A tryptophan stands out from one loop of the target site, with a phenylalanine and a tyrosine on nearby strands and an arginine in another loop. The target is a cyclophilin-like domain-containing protein from Candidatus Anaerobiospirillum pullistercoris.

Target sequence, possibly one domain of the protein: MDFDANMIDINMILGDQQIVMYLEDNSASRDLVSQLPLTVELEDFGGGKEKIFYTPKELDLSEVRYLKMADEGTVAIYEPWGNVCIFLKPLSRASGLVGMGHVTKEDLEILKSTSATSVTLVDDEQ

Starting minibinder, 90 residues: MDELIEKAEELIELLKKYPEAVEKVIEVIKIVKKNKISDKDIREEILYILKVAAELVKIVNESKDDKEKGKFISYIIIYFDEIIELIEEQ

Backbone model:
Amino acid sequence: MDFDANMIDINMILGDQQIVMYLEDNSASRDLVSQLPLTVELEDFGGGKEKIFYTPKELDLSEVRYLKMADEGTVAIYEPWGNVCIFLKPLSRASGLVGMGHVTKEDLEILKSTSATSVTLVDDEQ
Amino acid sequence: MDELIEKAEELIELLKKYPEAVEKVIEVIKIVKKNKISDKDIREEILYILKVAAELVKIVNESKDDKEKGKFISYIIIYFDEIIELIEEQ
């Protein structure tokens, strides 16, 4: 299947709750999908600024689209660490961030309130 | 002691091999001392940027790849410039 213009949906399972990451079809997103299913540690970073996680294999950033800023709900990769980050609050200036996609506002509220620290990512193909 | 100054000063030791970066963080410290930064959102963003810089320099100091080091040091210098801009815009 050709994903050049389509979003890729990845479910994140947080205990008995679930959110969806809507990802752009790029090298990093395809690499993430290729590693699923994954259980990862979901960490708070920056005092409530973002949730981050790492993948076992590095994500290919060759098709990168650098961000100048990040809105709340933005899913991105921080190039120097290779982690995926989901912004809970906006970041007015960004350097080193690659845009991957977003979560909805409803799902963002779940991320802000969750106490989950071990989460499972699964591919939602259909 | 102001937490912004404390975090910035910790970066000097981490960056001691990179004089250009040390000069920039010293400039950050001077500007923080000259300006009362009481807006909570601005302070939190500066602390966030300082935390990102601190974690990135640890990677730089462990790296054996000179191109990677140079790239990430340039990001750290940009982060210090961003802090200066945030303070000057308040």

The binder met the target through helices 3 and 4. Helix 3 lay across the target's Phe45 and Trp81, while helix 4 ran from the target's Pro80 toward Arg93. Each mutant was made from the current lead, initially the starting design, and compared with it. All structures and binding effects here were computed, and only experiments could confirm them.

## Mutant 1: Glu89Trp

The binder's Glu89, near the end of helix 4, formed a salt bridge with the target's Arg93. Glu89Trp was predicted to leave binding about the same and was not kept. The tryptophan found no lasting partner, which suggested that this peripheral salt bridge was dispensable.

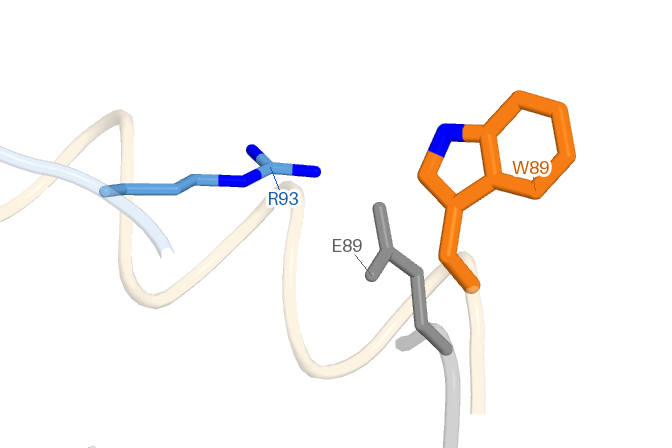
Glu89Trp is shown by the target's Arg93, with the old side chain gray, the new one orange and target residues blue. Only one of the repeated predictions is pictured each time, with dashes for its possible hydrogen bonds; the text goes by what most predictions agree on, which may be fewer bonds.

## Mutant 2: Glu55Leu

Glu55Leu replaced a helix 3 residue that rested against the target's Trp81. No real change in binding was expected, and the lead stayed. Leucine reached the target's Phe45 as well as Trp81, but the added nonpolar contact brought no evident benefit.

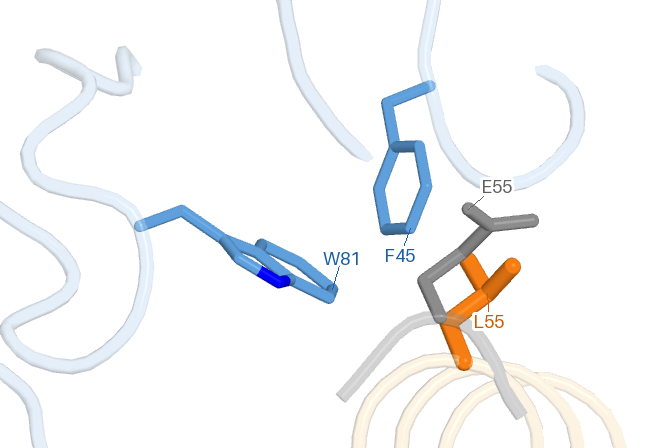
Glu55Leu is shown with the target's Phe45 and Trp81.

## Mutant 3: Val52Phe

In helix 3, Val52 nestled against the target's Phe45 and Tyr78. Val52Phe was expected to be a much weaker binder. The mutant could not be placed reliably on the target, probably because a space that suited valine was too tight for an aromatic ring.

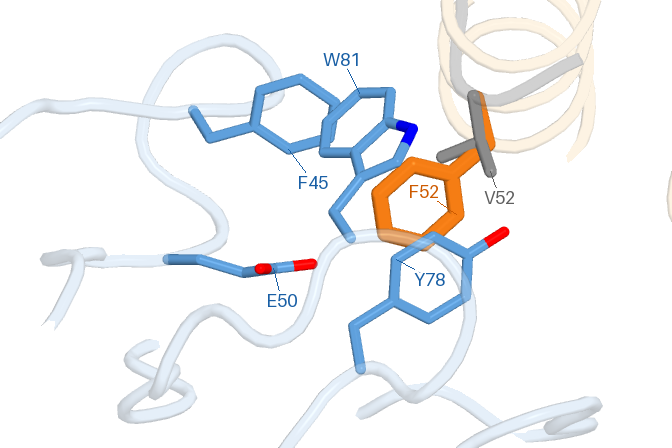
Val52Phe is shown among the target's Phe45, Glu50, Tyr78 and Trp81.

## Mutant 4: Tyr48Asn + Ile59Met

Tyr48, in helix 3, lay against the target's Phe45, Gly46, Lys49, Glu50 and Leu91 and hydrogen-bonded to Glu50. Ile59, further along, touched the target's Trp81. Tyr48Asn + Ile59Met was predicted to diminish binding sharply, and no dependable binding arrangement emerged. Losing the broad tyrosine ring was a plausible cause, though the swaps were not separated.

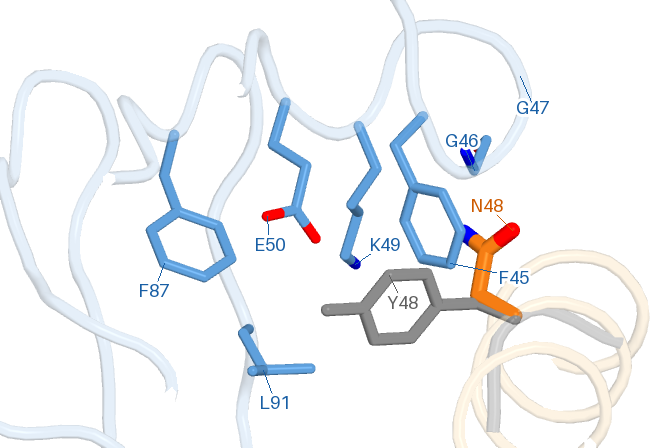
Tyr48Asn, laid onto the earlier design's pose, is shown near the target's Phe45, Lys49, Glu50 and Leu91.

## Mutant 5: Lys51Leu + Ile59Lys

These helix 3 swaps replaced Lys51, which leaned on the target's Phe45, and Ile59, which met the target's Trp81. The pair was predicted to boost binding greatly and became the current lead.

Leu51 covered the target's Phe45 and Gly46, and Lys59 stayed against Trp81. The binder's Leu56 moved from the target's Pro80 to Trp81, and the binder's Tyr79 settled against the target's Tyr78. Leucine may have suited the nonpolar face of Phe45 better than lysine had, but neither swap could be credited alone.

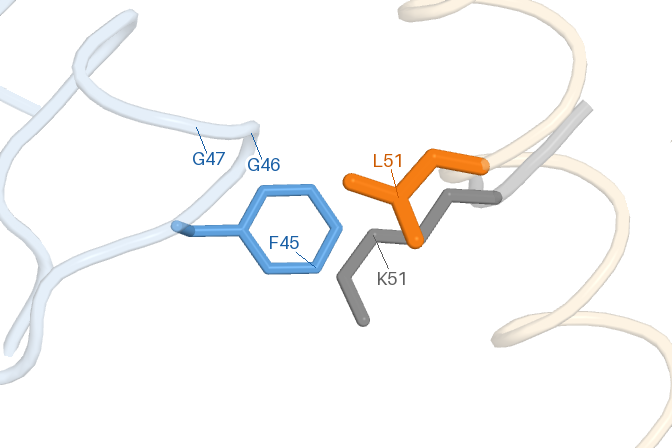
Lys51Leu is shown beside the target's Phe45, Gly46 and Gly47.

## Mutant 6: Glu45Arg + Lys71Tyr

The binder's Glu45, in helix 3, touched the target's Leu91 and Ser92 and hydrogen-bonded to Ser92 and the backbone of Ser92 and Arg93. Lys71, in helix 4, formed a salt bridge with the target's Glu79. Together the swaps were expected to hurt binding badly, and the mutant's placement was uncertain. Arginine cannot accept hydrogen bonds as glutamate does, and tyrosine cannot form the salt bridge, so either could have contributed.

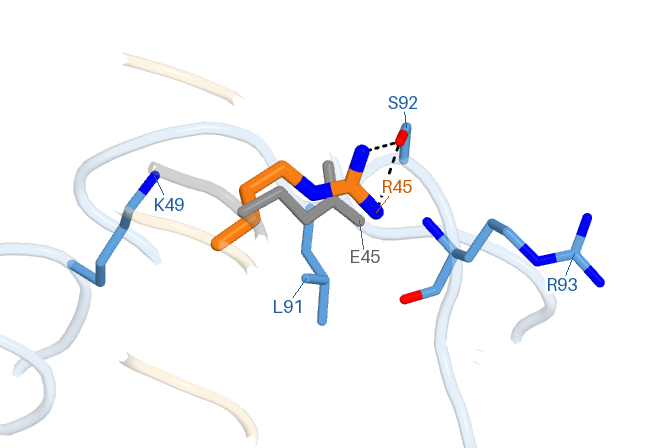
Glu45Arg is shown with the target's Lys49, Leu91, Ser92 and Arg93.

## Mutant 7: Leu56Arg + Glu85Asp

Leu56, in helix 3, sat against the target's Trp81, while Glu85, in helix 4, formed a salt bridge with the target's Arg93. A far weaker binder was expected from Leu56Arg + Glu85Asp, for which no convincing complex was found. Arginine may have brought charge into a nonpolar spot, or the shorter aspartate may have fallen short of Arg93.

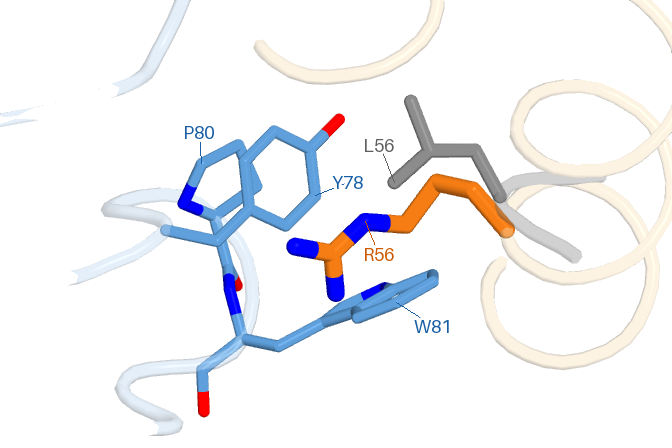
Leu56Arg, laid onto the earlier design's pose, is shown near the target's Tyr78, Pro80 and Trp81.

## Mutant 8: Lys71His + Tyr75Leu

Both positions faced the target's Glu79 from helix 4, Lys71 through a salt bridge and Tyr75 through a hydrogen bond. Tyr75 also touched the target's Pro80 and Gly96. The mutant was predicted to diminish binding severely. His71 held no consistent contact and Leu75 retained only Pro80, so leaving Glu79 without these partners was a likely cost.

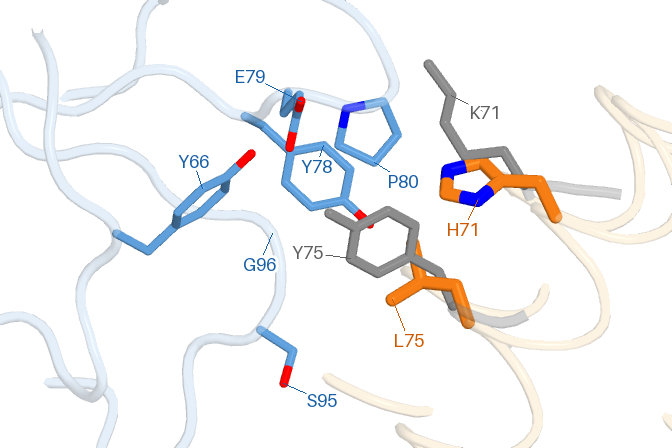
Lys71His + Tyr75Leu is shown around the target's Glu79, Pro80 and Gly96.

## Mutant 9: Glu55Leu

Glu55Leu was tried again, now in a lead whose Glu55 touched both Phe45 and Trp81 of the target. This time it was expected to hurt binding. Leucine kept the same partners, while the binder's Leu56 regained the target's Pro80 and Leu51 lost the target's Gly46. These small shifts did not clearly explain the result, but the swap's effect evidently depended on its neighbors.

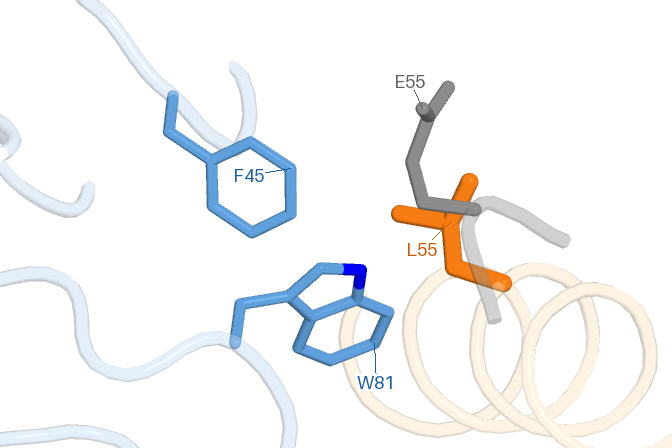
Glu55Leu is shown against the target's Phe45 and Trp81.

## Mutant 10: Lys71Ser + Leu86Glu

In helix 4, Lys71 paired with the target's Glu79, and Leu86 lay against the target's Arg93. Lys71Ser + Leu86Glu was expected to be a much weaker binder and had no reliable position on the target. Serine could not replace the salt bridge, and glutamate may have lost nonpolar contact that leucine provided; their shares were unknown.

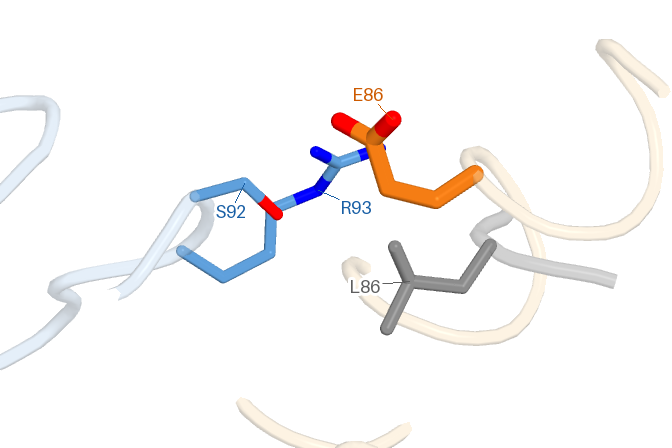
Leu86Glu, laid onto the earlier design's pose, is shown by the target's Ser92 and Arg93.

## Mutant 11: Tyr75Asn + Ile78Gln

The binder's Tyr75 hydrogen-bonded to the target's Glu79 and covered Pro80 and Gly96, while the binder's Ile78, a turn along helix 4, only grazed the target's Ser95. The two swaps were predicted to diminish binding greatly, leaving the docking uncertain. Asparagine probably lacked tyrosine's reach and flat surface, although an effect of the glutamine could not be excluded.

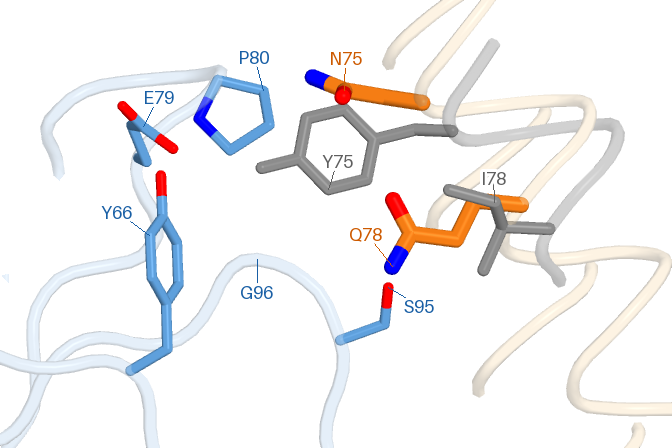
Tyr75Asn + Ile78Gln is shown with the target's Glu79, Pro80, Ser95 and Gly96.

## Mutant 12: Lys59Asp

Lys59Asp reversed the charge of a helix 3 residue lying against the target's Trp81. It was expected to help binding and became the current lead. Asp59 hydrogen-bonded to Trp81, and the binder's Tyr75 gained contact with the target's Ser95. A carboxylate can accept a hydrogen bond from the tryptophan ring's NH, which isoleucine and lysine cannot, and this likely explained the gain.

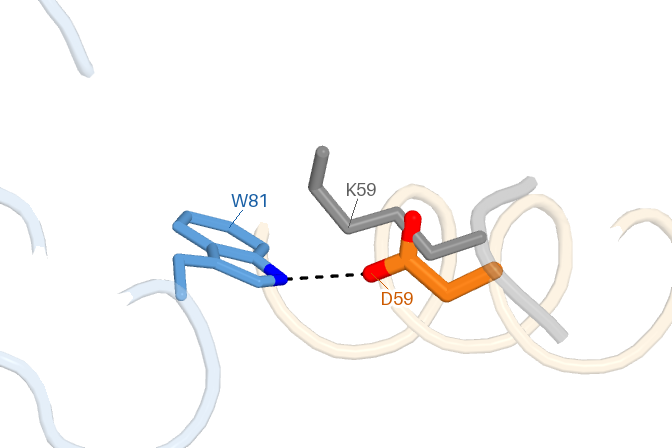
Lys59Asp is shown next to the target's Trp81.

## Mutant 13: Ile78Gly

The binder's Ile78 made only glancing contact with the target's Ser95. Even so small a contact was removed by Ile78Gly, which was expected to hurt binding severely. Gly78 had no stable partner, the binder's Phe72 lost the target's Pro80, and Tyr75 lost both the target's Ser95 and its hydrogen bond to Glu79. Glycine favors helices poorly, so it may have loosened this stretch of helix 4.

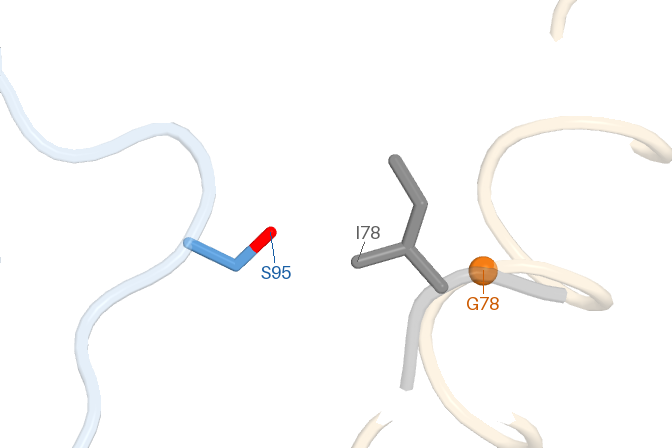
Ile78Gly is shown near the target's Ser95.

## Mutant 14: Tyr48Glu

Tyr48Glu changed only the binder residue that spanned the target's Phe45, Gly46, Lys49, Glu50 and Leu91 and hydrogen-bonded to Glu50. The mutant was expected to be a far weaker binder, and no trustworthy complex was obtained. Like asparagine earlier, glutamate probably could not fill the ring's place, and its charge may also have been repelled by Glu50.

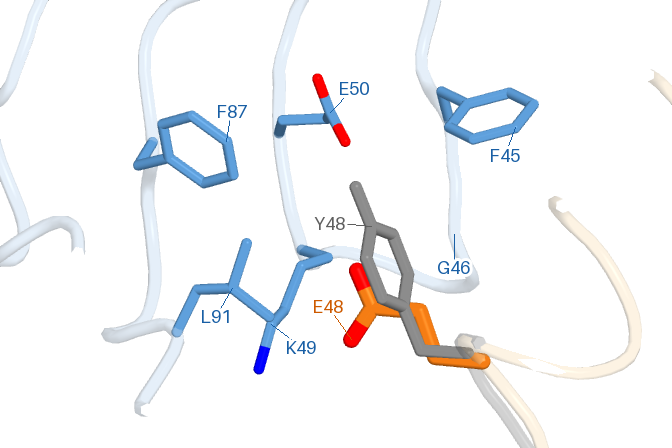
Tyr48Glu, laid onto the earlier design's pose, is shown among the target's Phe45, Lys49, Glu50 and Leu91.

## Mutant 15: Glu45Leu + Glu89Asn

The binder's Glu45 touched the target's Leu91 and hydrogen-bonded to the loop at Ser92 and Arg93, while Glu89 formed a salt bridge with that arginine. Replacing both was predicted to diminish binding sharply, with the binder's position left in doubt. Since Glu89 had been replaceable in the starting design, suspicion fell on the hydrogen bonds leucine could not make, though that swap was never tested alone.

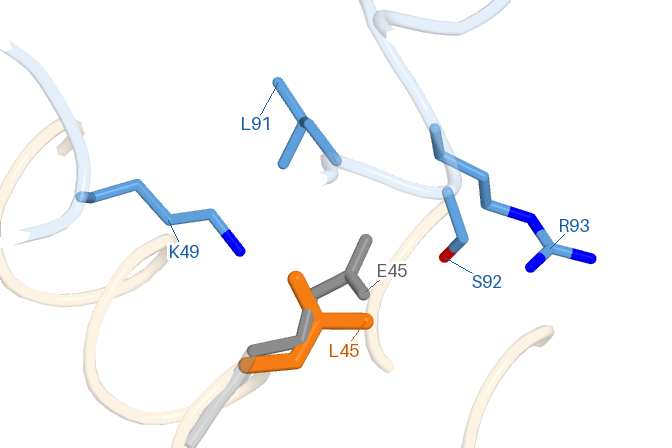
Glu45Leu, laid onto the earlier design's pose, is shown with the target's Leu91, Ser92 and Arg93.

## Mutant 16: Ile78Asn + Tyr79His

In helix 4, Ile78 brushed the target's Ser95. The binder's Tyr79 lay against the target's Tyr78 and Ser95, hydrogen-bonding to the former and to the backbone of the latter. Ile78Asn + Tyr79His was expected to be a stronger binder and became the current lead.

Asn78 still only brushed Ser95, and His79 kept the tyrosine's contacts except the backbone hydrogen bond. The binder's Leu56 gained the target's Pro80 and Glu82 gained Ala94, while Tyr75 lost the target's Ser95 and Gly96. The smaller ring may have let the helices settle differently, but the contacts did not show which swap helped.

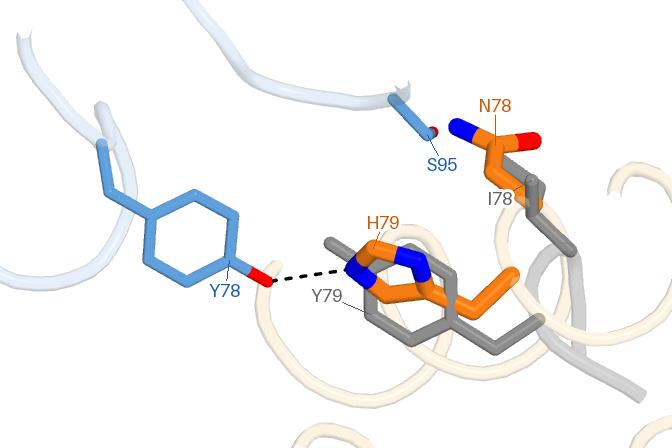
Ile78Asn + Tyr79His is shown with the target's Tyr78 and Ser95.

## Mutant 17: Leu56Lys

The binder's Leu56 now rested on both Pro80 and Trp81 of the target. Leu56Lys was expected to hurt binding greatly. Lysine kept only Trp81, and the binder shifted. Its Glu45 lost the target's Leu91 and the hydrogen bonds to Ser92, while its Asp41 and Glu44 bonded to Ser92 instead, with Asp41 also touching Arg93. As the arginine mutant had hinted, this nonpolar spot seemed ill suited to a long, charged side chain.

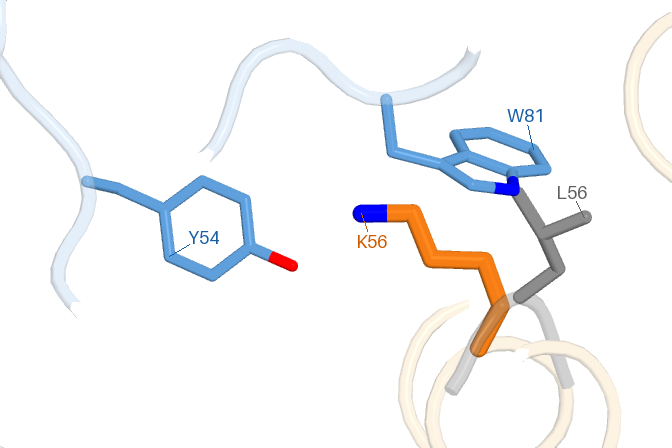
Leu56Lys is shown by the target's Tyr54 and Trp81, with the old binder laid onto the new pose.

## Mutant 18: Lys71Arg

Lys71Arg altered a helix 4 residue that no longer had a persistent contact with the target. Binding was predicted to stay much the same, and the lead was unchanged. Arginine only skimmed the target's Pro80 and did not restore the salt bridge to Glu79, so the position seemed to contribute little in this lead.

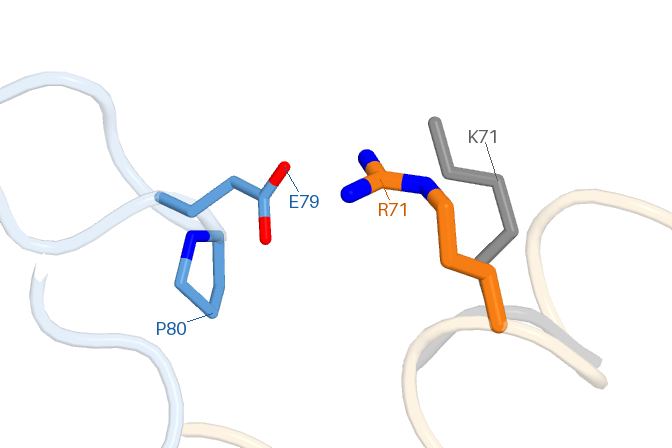
Lys71Arg is shown near the target's Glu79 and Pro80.

## The final design

Mutant 16 was the best overall, carrying Lys51Leu + Ile59Asp + Ile78Asn + Tyr79His relative to the start. It was expected to be a much stronger binder than the starting design, and its interface was modelled with confidence.

Final sequence: MDELIEKAEELIELLKKYPEAVEKVIEVIKIVKKNKISDKDIREEILYILLVAAELVKDVNESKDDKEKGKFISYIINHFDEIIELIEEQ

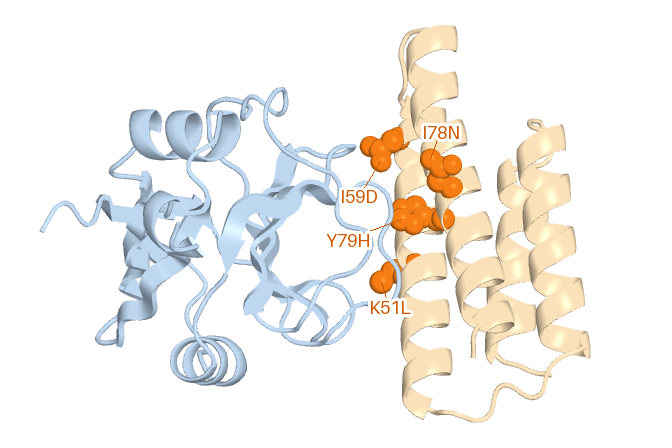
The final complex is shown with the target pale blue, the binder pale orange and side chains that differ from the start as orange spheres.

## What the target wants

On helix 3, the predictions favored Tyr48 as a broad ring that hydrogen-bonded to the target's Glu50, and Glu45 as an acceptor for the target's Ser92 loop. They favored compact nonpolar side chains beside the target's rings: Leu51 and Val52 at Phe45, and Leu56 at Pro80 and Trp81. Glu55 was best left in place, and Asp59 supplied a hydrogen-bond partner for Trp81.

On helix 4, the preferred design had Phe72 and Tyr75 on the target's Pro80, with Tyr75 bonded to Glu79, and His79 against the target's Tyr78. The binder's Glu82, Glu85 and Glu89 lined the target's Arg93. The evidence for binder positions 45, 51, 75 and 79 came only from paired swaps.

The predictions argued against bulk at binder position 52, positive charge at 56, glycine at 78 and giving up the ring at 48 or 75. Trp89 in the starting design and Arg71 in the final one made little predicted difference.